User: The target is a toxin from Alphaproteobacteria.

Target sequence: MRRLDFARAALADLDAIYRHSLTEFGEAQADHYAGMIDAAFQLLAEFPEAGVLVPDRVDGLRRRNVGAHAILYQALTNRVRIVRLLHQRMDPNRHL

Starting nanobody: QVQLQESGGGLVQAGGSLRLSCAASGRTFSIGAFGWFRQAPGKEREFVAAIYVKISVTNYADSVKGRFTISRDNAKNTVYLQMNSLKPEDTAVYYCAASKRIFAGGNYDYWGQGTQVTVSS

Predicted starting complex, target first:
Amino acid sequence: MRRLDFARAALADLDAIYRHSLTEFGEAQADHYAGMIDAAFQLLAEFPEAGVLVPDRVDGLRRRNVGAHAILYQALTNRVRIVRLLHQRMDPNRHL
Amino acid sequence: QVQLQESGGGLVQAGGSLRLSCAASGRTFSIGAFGWFRQAPGKEREFVAAIYVKISVTNYADSVKGRFTISRDNAKNTVYLQMNSLKPEDTAVYYCAASKRIFAGGNYDYWGQGTQVTVSS
């Protein structure tokens, strides 16, 4: 199991996601959705290549969907670096 | 505003333990995350650990993982840094910081005055 490392942009994405979920659906739903995201992070730490490579990049960025969002991350030699969490309708190449 | 006051620093032998405390006062309902930072002489201030108010996820620098533990007492608005297996390289001024953001993404808004930790070999 590789270590998780969070980029600053990823923390900001998580902050926005939690606050939106709380406002629109209340604390119970926000907690549930955060749990889905946490489970997806653990899956990526255990199976770093579970996501698909994002096309037209040279940095090895991968995408794994969870709920309404995509986790954008890098499977590095000894860690998984969480780069961004974007809504699934967003083009990763336009929002990185 | 928010005031942060660190305590618990001191001199300790390598391999020893210390527990730092950070008491928050003022508009504490607005805090979304707490962090510990440190600065050794001649070096830049560096991140140590973070804890989030809304989600119990903590964040640690690689250099302290497994040795340091951040925790929070909700009732007292107090954050702790338990430092075990201390090394001379851990010698620094330790600062408590607080962010209005849940994950402390990018910005810490409030800073304590710092508490000195010295680890002798």
């Amino acid at each position: 199991m590789r270590r998780l490392d969070f980029a600053r942009a990823a923390l900001a994405d998580l902050d926005a996601i939690y606050r939106h979920s709380l406002t629109e659906f209340g604390e119970a739903q926000a907690d549930h959705y955060a749990g889905m995201i946490d489970a997806a992070f653990q899956l990526l730490a255990e199976f770093p290549e579970a996501g698909v490579l994002v096309p037209d990049r040279v940095d090895g960025l991968r995408r794994r969907n969870v709920g309404a969002h995509a986790i954008l991350y890098q499977a590095l030699t000894n860690r998984v670096r969480i780069v961004r969490l974007l809504h699934q309708r967003m083009d990763p190449n336009r929002h990185l | 505003q928010v005031q942060l006051q660190e305590s618990g620093g001191g001199l300790v032998q390598a391999g020893g333990s210390l527990r730092l405390s950070c008491a928050a006062s003022g508009r504490t309902f607005s805090i979304g995350a707490f962090g510990w930072f440190r600065q050794a002489p001649g070096k830049e201030r560096e991140f140590v650990a973070a804890i989030y108010v809304k989600i119990s996820v903590t964040n640690y620098a690689d250099s302290v993982k497994g040795r340091f533990t951040i925790s929070r007492d909700n009732a007292k608005n107090t954050v702790y840094l338990q430092m075990n297996s201390l090394k001379p390289e851990d010698t620094a001024v330790y600062y408590c910081a607080a962010s209005k953001r849940i994950f402390a993404g990018g910005n810490y808004d409030y800073w304590g005055q710092g508490t000195q930790v010295t680890v002798s070999s």

None of these binders has been made or assayed, so every structure and outcome is a prediction.

Numbering each chain sequentially, if we swap Ile55Thr and Phe103Ile into the nanobody, does it hold onto the target any differently?

Model: Yes, it is predicted to lose hold. The substitutions make a CDR2 side chain more polar and remove an aromatic ring from CDR3. Neither design has a reliable pose, so no particular contact can be blamed. The starting nanobody remains the incumbent.

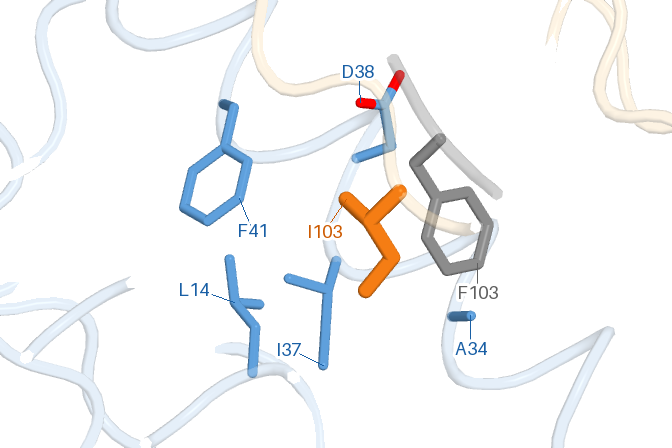
Phe103Ile near target Leu14, Ile37 and Phe41, with the old binder overlaid on the new pose, the old side chain gray, the new one orange and target residues blue. The close-ups each come from a single predicted structure, whose polar contacts are dashed; the text follows the consensus of the predictions, so the two can differ.

User: In which direction do Val57Asp and Ile102Met push binding?

Model: Downward, by prediction. CDR2 gains a negative charge, and CDR3 trades a branched side chain for a flexible one. With the binder's placement still uncertain, the cause is unclear.

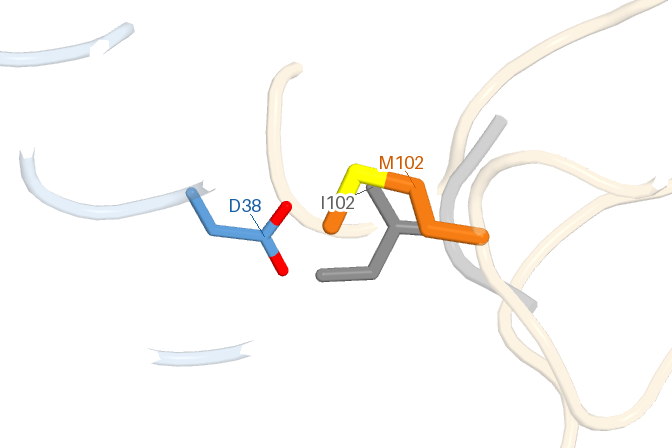
Ile102Met beside target Asp38, with the old binder overlaid on the new pose.

User: How does a mutant with Lys54Ile and Phe103Met compare with the incumbent?

Model: It is expected to underperform. It gives up a positive charge in CDR2 and a ring in CDR3 without settling into a clear position on the target.

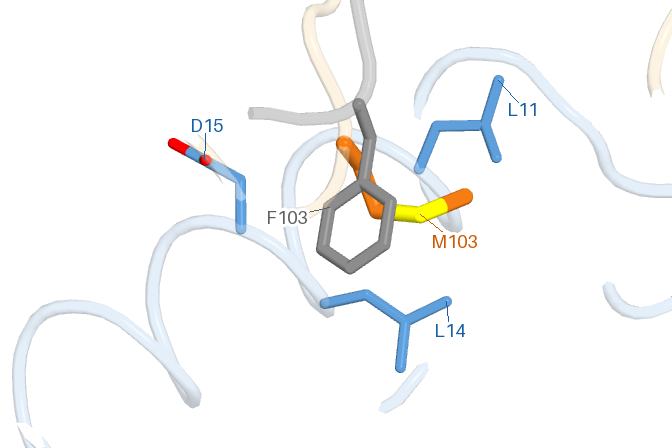
Phe103Met with target Leu11, Leu14 and Asp15.

User: Do Tyr52Leu, Lys54Ile and Arg101Thr disrupt association with the target?

Model: Yes, modelled association suffers. CDR2 loses an aromatic side chain, and both CDR2 and CDR3 lose a positive charge. There is no dependable interface to show which loss matters.

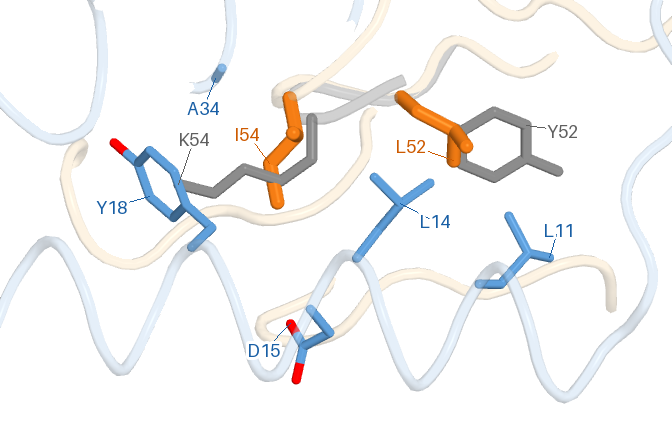
Lys54Ile and Tyr52Leu near target Leu11, Asp15 and Tyr18, with the old binder superimposed on the new pose.

User: With Phe29Ser, Ile102Phe and Gly106Thr, does the binder hold on any differently?

Model: Not really; the predicted hold is about the same. Removing a ring from CDR1 while adding bulk to CDR3 leaves the pose unresolved, and the substitutions are not kept.

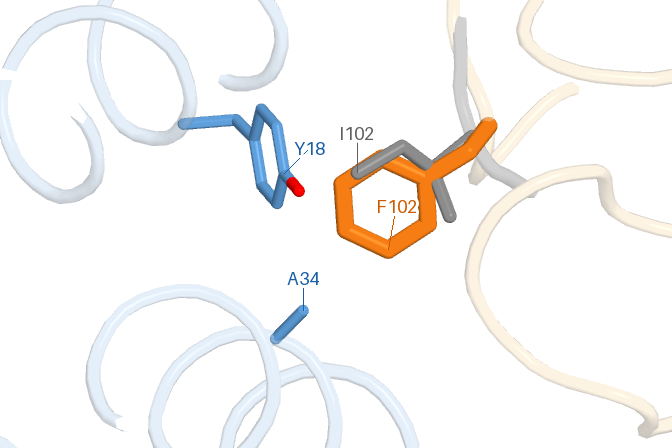
Ile102Phe near target Tyr18 and Ala34, with the old binder overlaid on the new pose.

User: Which way do Ile55Phe, Ser56Asp and Ala104Ile push binding?

Model: Downward, in the prediction. CDR2 acquires a ring next to a new negative charge, and CDR3 gains a larger hydrophobic side chain. Their effects cannot be separated, and no trustworthy contacts explain the decline.

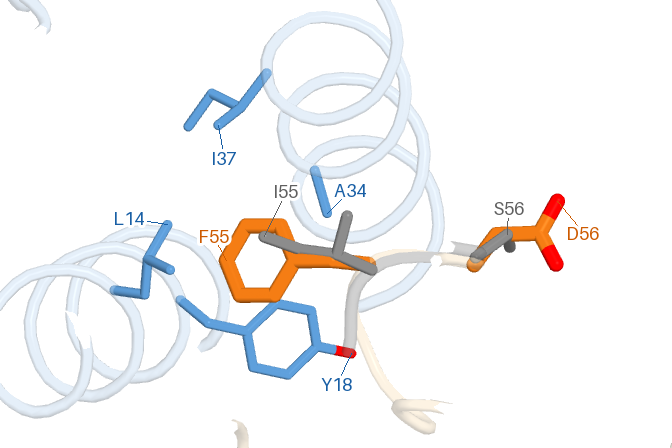
Ile55Phe and Ser56Asp near target Leu14, Tyr18, Ala34 and Ile37, with the old binder superimposed on the new pose.

User: Evaluate Lys54Pro, Gly105His and Gly106His against the incumbent.

Model: This mutant is predicted to underperform. Proline constrains the CDR2 backbone, and replacing the glycines limits the shapes open to CDR3. That might hinder the fit, though neither pose is certain enough to tell.

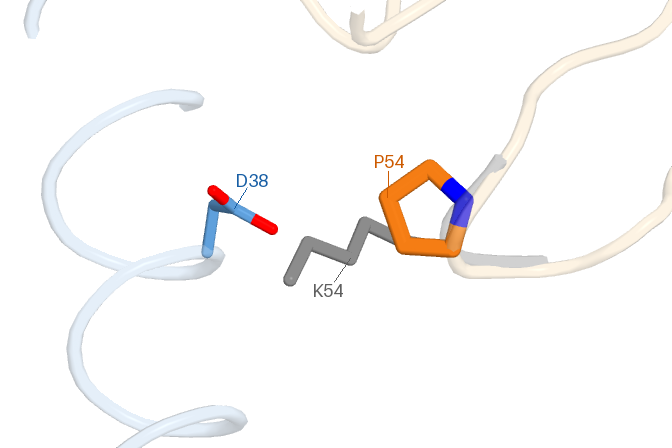
Lys54Pro beside target Asp38, with the old binder overlaid on the new pose.

User: Do Lys54Gly and Phe103Tyr disrupt association?

Model: Yes, computed association weakens. CDR2 loses a long, charged side chain, while the CDR3 ring gains a hydroxyl. Again, the placement is too uncertain to supply a reason.

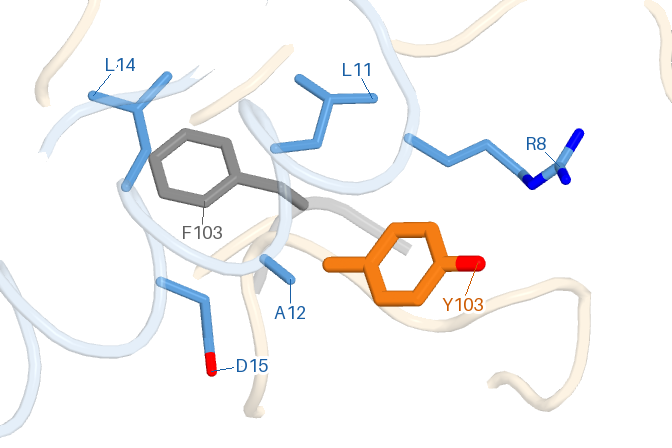
Phe103Tyr with target Arg8, Leu11 and Asp15.

User: If we swap in Phe103Ile and Gly105Asn, does the hold change?

Model: Not really; it is predicted to be much as before. These CDR3 substitutions replace a ring with a branched side chain and add a polar amide, but no definite interface emerges. The starting nanobody is still the incumbent.

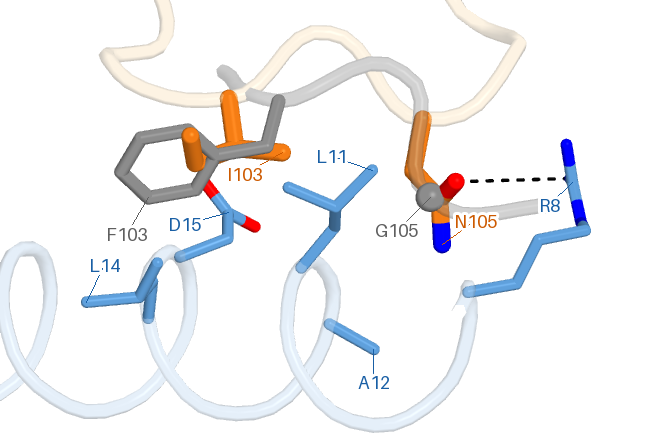
Phe103Ile and Gly105Asn with target Arg8, Leu11 and Asp15.

User: In which direction do Lys54Arg, Ile55Phe and Gly106Ala push binding?

Model: Upward, by prediction, and this mutant becomes the incumbent. Where the pose was uncertain, there is now a defined interface. In CDR2, Arg54 lies against target Tyr18, hydrogen-bonds to it, and forms salt bridges with target Glu27 and Asp31. Its neighbor Phe55 nestles among target Leu14, Tyr18, Ala34 and Ile37. Ala106 in CDR3 makes no lasting contact.

Arginine's flat, charged tip suits a tyrosine flanked by acids, and phenylalanine suits the hydrophobic patch between helices. Both plausibly help, but no substitution is isolated, and Ile55Phe also appears in the poorer mutant with Ser56Asp and Ala104Ile.

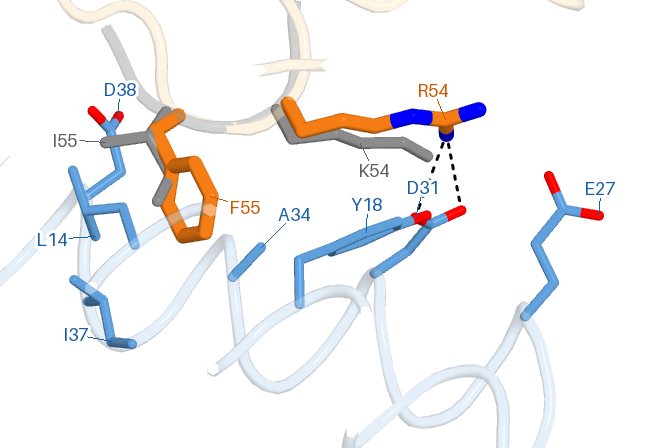
Ile55Phe and Lys54Arg with target Leu14, Tyr18, Glu27, Asp31 and Ile37, with the old binder overlaid on the new pose.

User: Evaluate Phe55Leu, Arg101Glu and Ile102Trp against this incumbent.

Model: The mutant is expected to underperform, and its pose becomes unreliable. Leucine may cover the hydrophobic patch less fully than Phe55, while tryptophan may be too bulky where binder Ile102 meets target Asp15. Binder Arg101 sits near the similarly charged target Arg19, so reversing its charge looks attractive, but any benefit fails to carry this combination.

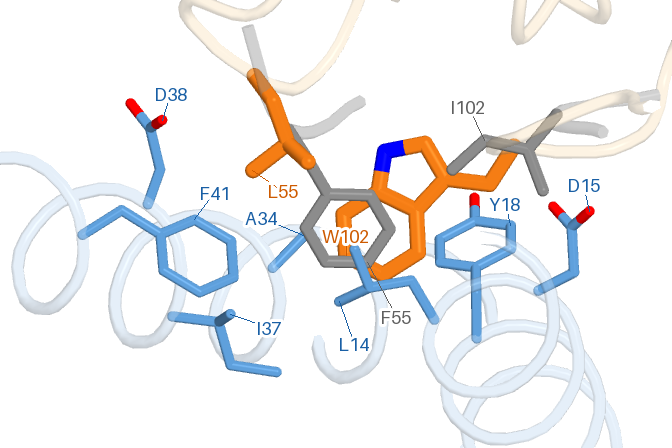
Phe55Leu and Ile102Trp with target Leu14, Asp15, Tyr18 and Ile37.

User: Do Phe55Pro and Ile102Leu disrupt association?

Model: Yes, predicted association is severely disrupted, and no clear pose survives. Proline removes the ring that rests on target Leu14, Tyr18, Ala34 and Ile37, and may distort CDR2. That seems a likelier cause than the conservative change beside target Asp15, although the two are not separated.

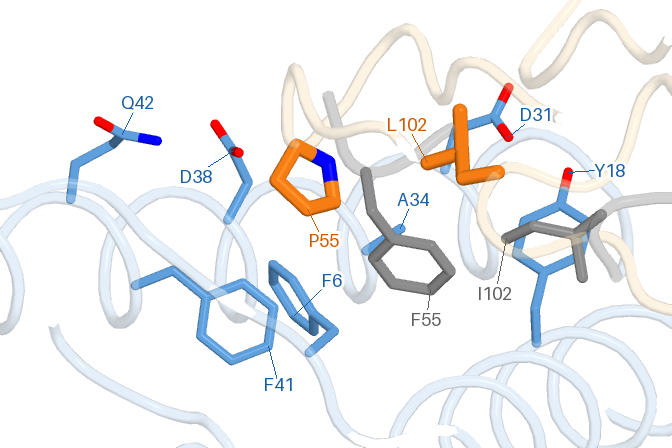
Phe55Pro and Ile102Leu with target Tyr18, Ala34, Asp38 and Phe41.

User: With Phe29Ser and Val57Gly, does the binder hold on any differently?

Model: Yes, it is predicted to lose much of its hold. In the incumbent, Val57 rests against target Phe6 and Phe41, while Phe29 has no consistent target contact. The mutant cannot be placed reliably. Lost valine packing could matter, as could a role for Phe29 in supporting the nanobody's loops, but the contacts do not decide between them.

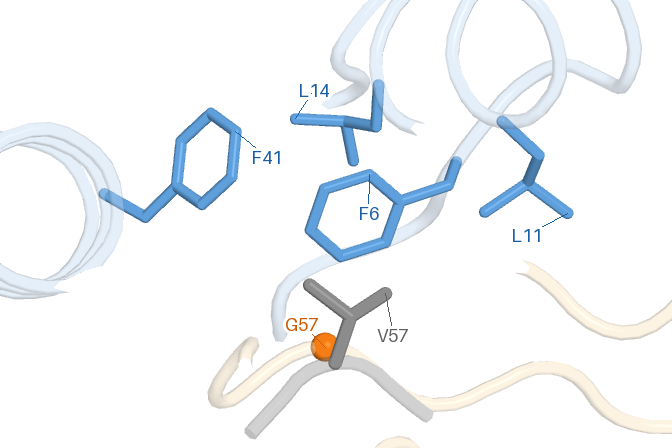
Val57Gly near target Phe6, Leu11, Leu14 and Phe41, with the mutant overlaid on the earlier pose.

User: Which way do Phe55Met and Arg101Ile push binding?

Model: Downward, as modelled, with the pose again uncertain. Methionine is hydrophobic but lacks the broad ring that Phe55 presents to the target's helices. Isoleucine removes the positive charge near target Arg19, yet the pair still falls short. The results so far suggest a preference for phenylalanine at binder position 55, though every replacement comes with other changes.

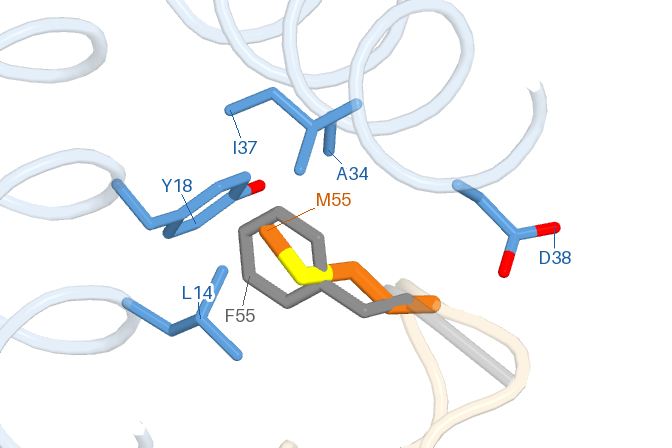
Phe55Met with target Leu14, Tyr18, Ala34 and Ile37.

User: Evaluate Val57Gly and Ala104Ile against the incumbent.

Model: This mutant is predicted to outperform it by a wide margin and becomes the new incumbent. Gly57 gives up valine's packing against target Phe6 and Phe41 and only grazes target Leu4 and Phe6. Around it, however, binder Thr58 gains a backbone-to-backbone hydrogen bond with target Leu4, binder Tyr52 meets target Phe6, and binder Phe55 reaches target Phe41. In exchange, binder Arg54, Phe55 and Asn59 lose their respective contacts with target Glu27, Tyr18 and Leu11.

Removing the side chain may let CDR2 settle closer to the target's strand. Still, Val57Gly fares very badly alongside Phe29Ser, so its setting matters. Binder position 104 has no persistent target contact before or after, but isoleucine could help by shaping CDR3. The gain belongs to the pair.

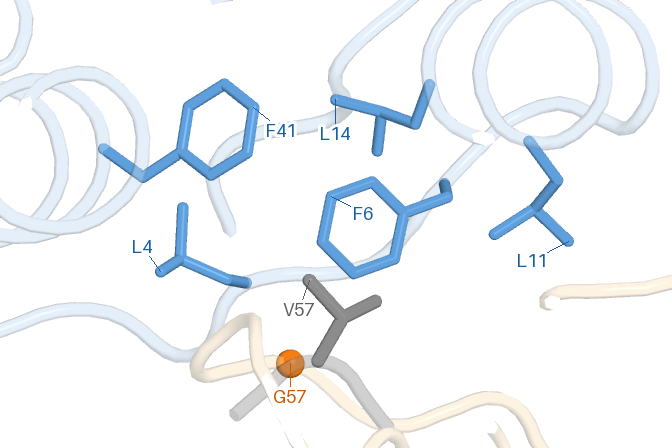
Val57Gly with target Leu4, Phe6 and Phe41.

User: Do Ser56Tyr and Gly57Ile disrupt association?

Model: Yes, computed association drops sharply. Binder Ser56 hydrogen-bonds to target Asp38 and Gln42 and fits against the latter, whereas tyrosine keeps only the backbone hydrogen bond to Asp38. Binder Ile57 touches target Phe6, but the newly gained contacts of binder Tyr52, Phe55 and Thr58 disappear. Binder Arg54 returns to target Glu27, and Phe55 to target Tyr18. This reversal suggests that added bulk pushes CDR2 away from the strand, on top of losing serine's polar contacts.

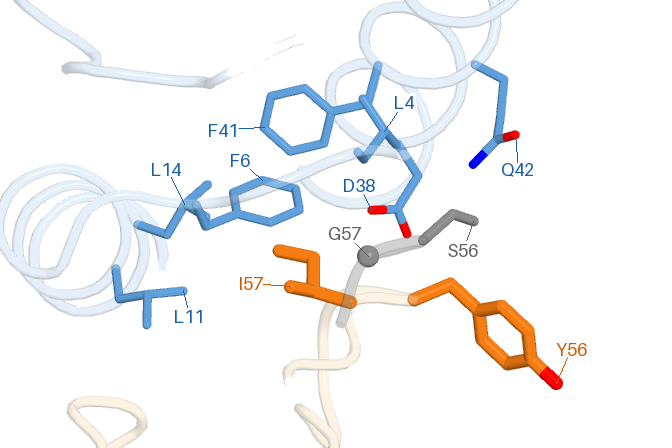
Ser56Tyr and Gly57Ile with target Leu4, Phe6, Asp38 and Gln42.

User: If we swap in Gly57Arg, Asn59Phe and Arg101Gly, does the hold change?

Model: Yes, the predicted hold is far weaker, with no dependable pose. In the incumbent, Asn59 hydrogen-bonds to the backbone of target Phe6, which a phenylalanine side chain cannot do. Binder Arg101 lies against target Asp15 and Arg19 and forms a salt bridge with Asp15, all of which glycine would forfeit. Arginine at position 57 may also crowd the strand. Any of these could contribute.

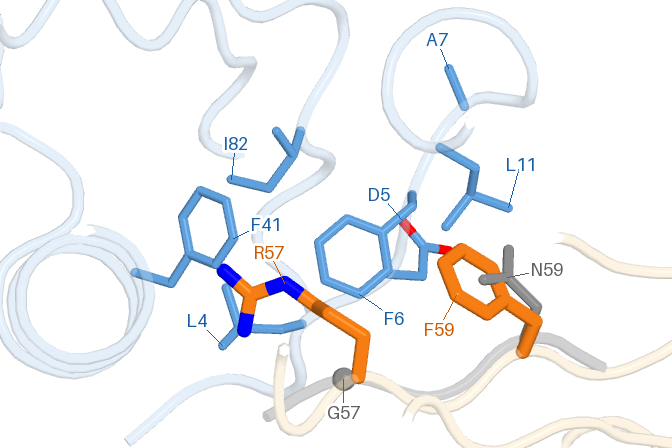
Gly57Arg and Asn59Phe near target Leu4, Asp5, Phe6 and Phe41, with the mutant superimposed on the earlier pose.

User: In which direction do Arg54Asn, Phe55Lys and Gly57Ala push binding?

Model: Steeply downward, by prediction, and the interface loses definition. Asparagine is shorter than arginine and cannot keep the salt bridge with target Asp31. Lysine brings a charge to the hydrophobic patch around target Leu14, Ile37 and Phe41, which is probably costly. Whether alanine alone would fit at binder position 57 remains open.

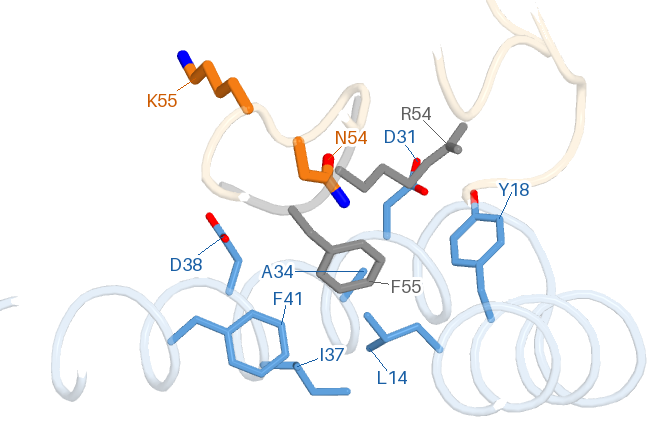
Arg54Asn and Phe55Lys near target Leu14, Tyr18, Asp31 and Phe41, with the mutant overlaid on the earlier pose.

User: Which design comes out best overall?

Model: The incumbent carrying Lys54Arg, Ile55Phe, Val57Gly, Ala104Ile and Gly106Ala. It has a confidently modelled interface and is predicted to bind far better than the starting nanobody.

Final sequence: QVQLQESGGGLVQAGGSLRLSCAASGRTFSIGAFGWFRQAPGKEREFVAAIYVRFSGTNYADSVKGRFTISRDNAKNTVYLQMNSLKPEDTAVYYCAASKRIFIGANYDYWGQGTQVTVSS

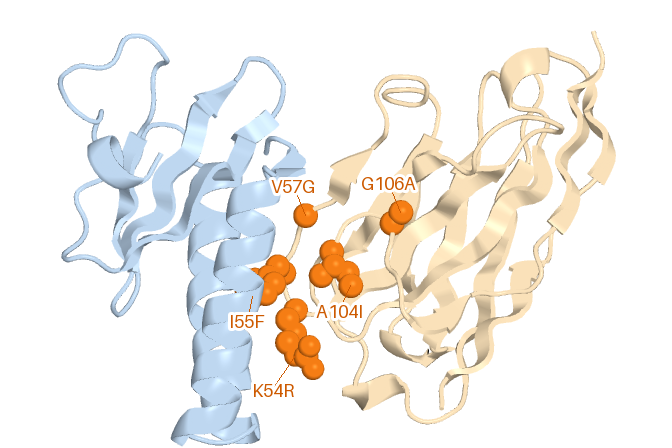
The whole final complex, with the target pale blue, the binder pale orange and side chains that differ from the start as orange spheres.

User: What does this target want from a binder?

Model: The predictions favor a CDR2 that spans the target's helices and strand. On the helices, that means a long, positive Arg54 for target Tyr18 and Asp31, an aromatic Phe55 for target Leu14, Ala34, Ile37 and Phe41, and a small, polar Ser56 for target Asp38 and Gln42. Along the strand, they favor Gly57, accompanied by Ile104 in CDR3, with binder Thr58 and Asn59 hydrogen-bonding to the backbone of target Leu4 and Phe6. The ring of binder Tyr52 covers target Phe6 and Leu11.

In CDR3, the favored design keeps a positive Arg101 for target Asp15, despite nearby target Arg19, a hydrophobic Ile102 against target Leu14 and Asp15, and an aromatic Phe103 against target Arg8 and Leu11.

The predictions discourage losing the charge at binder position 54 or the ring at 55, adding bulk at 56 and 57, and assuming that a residue without target contacts, such as Phe29, is free to change. Because every mutant combines substitutions, these preferences for individual positions remain inferences.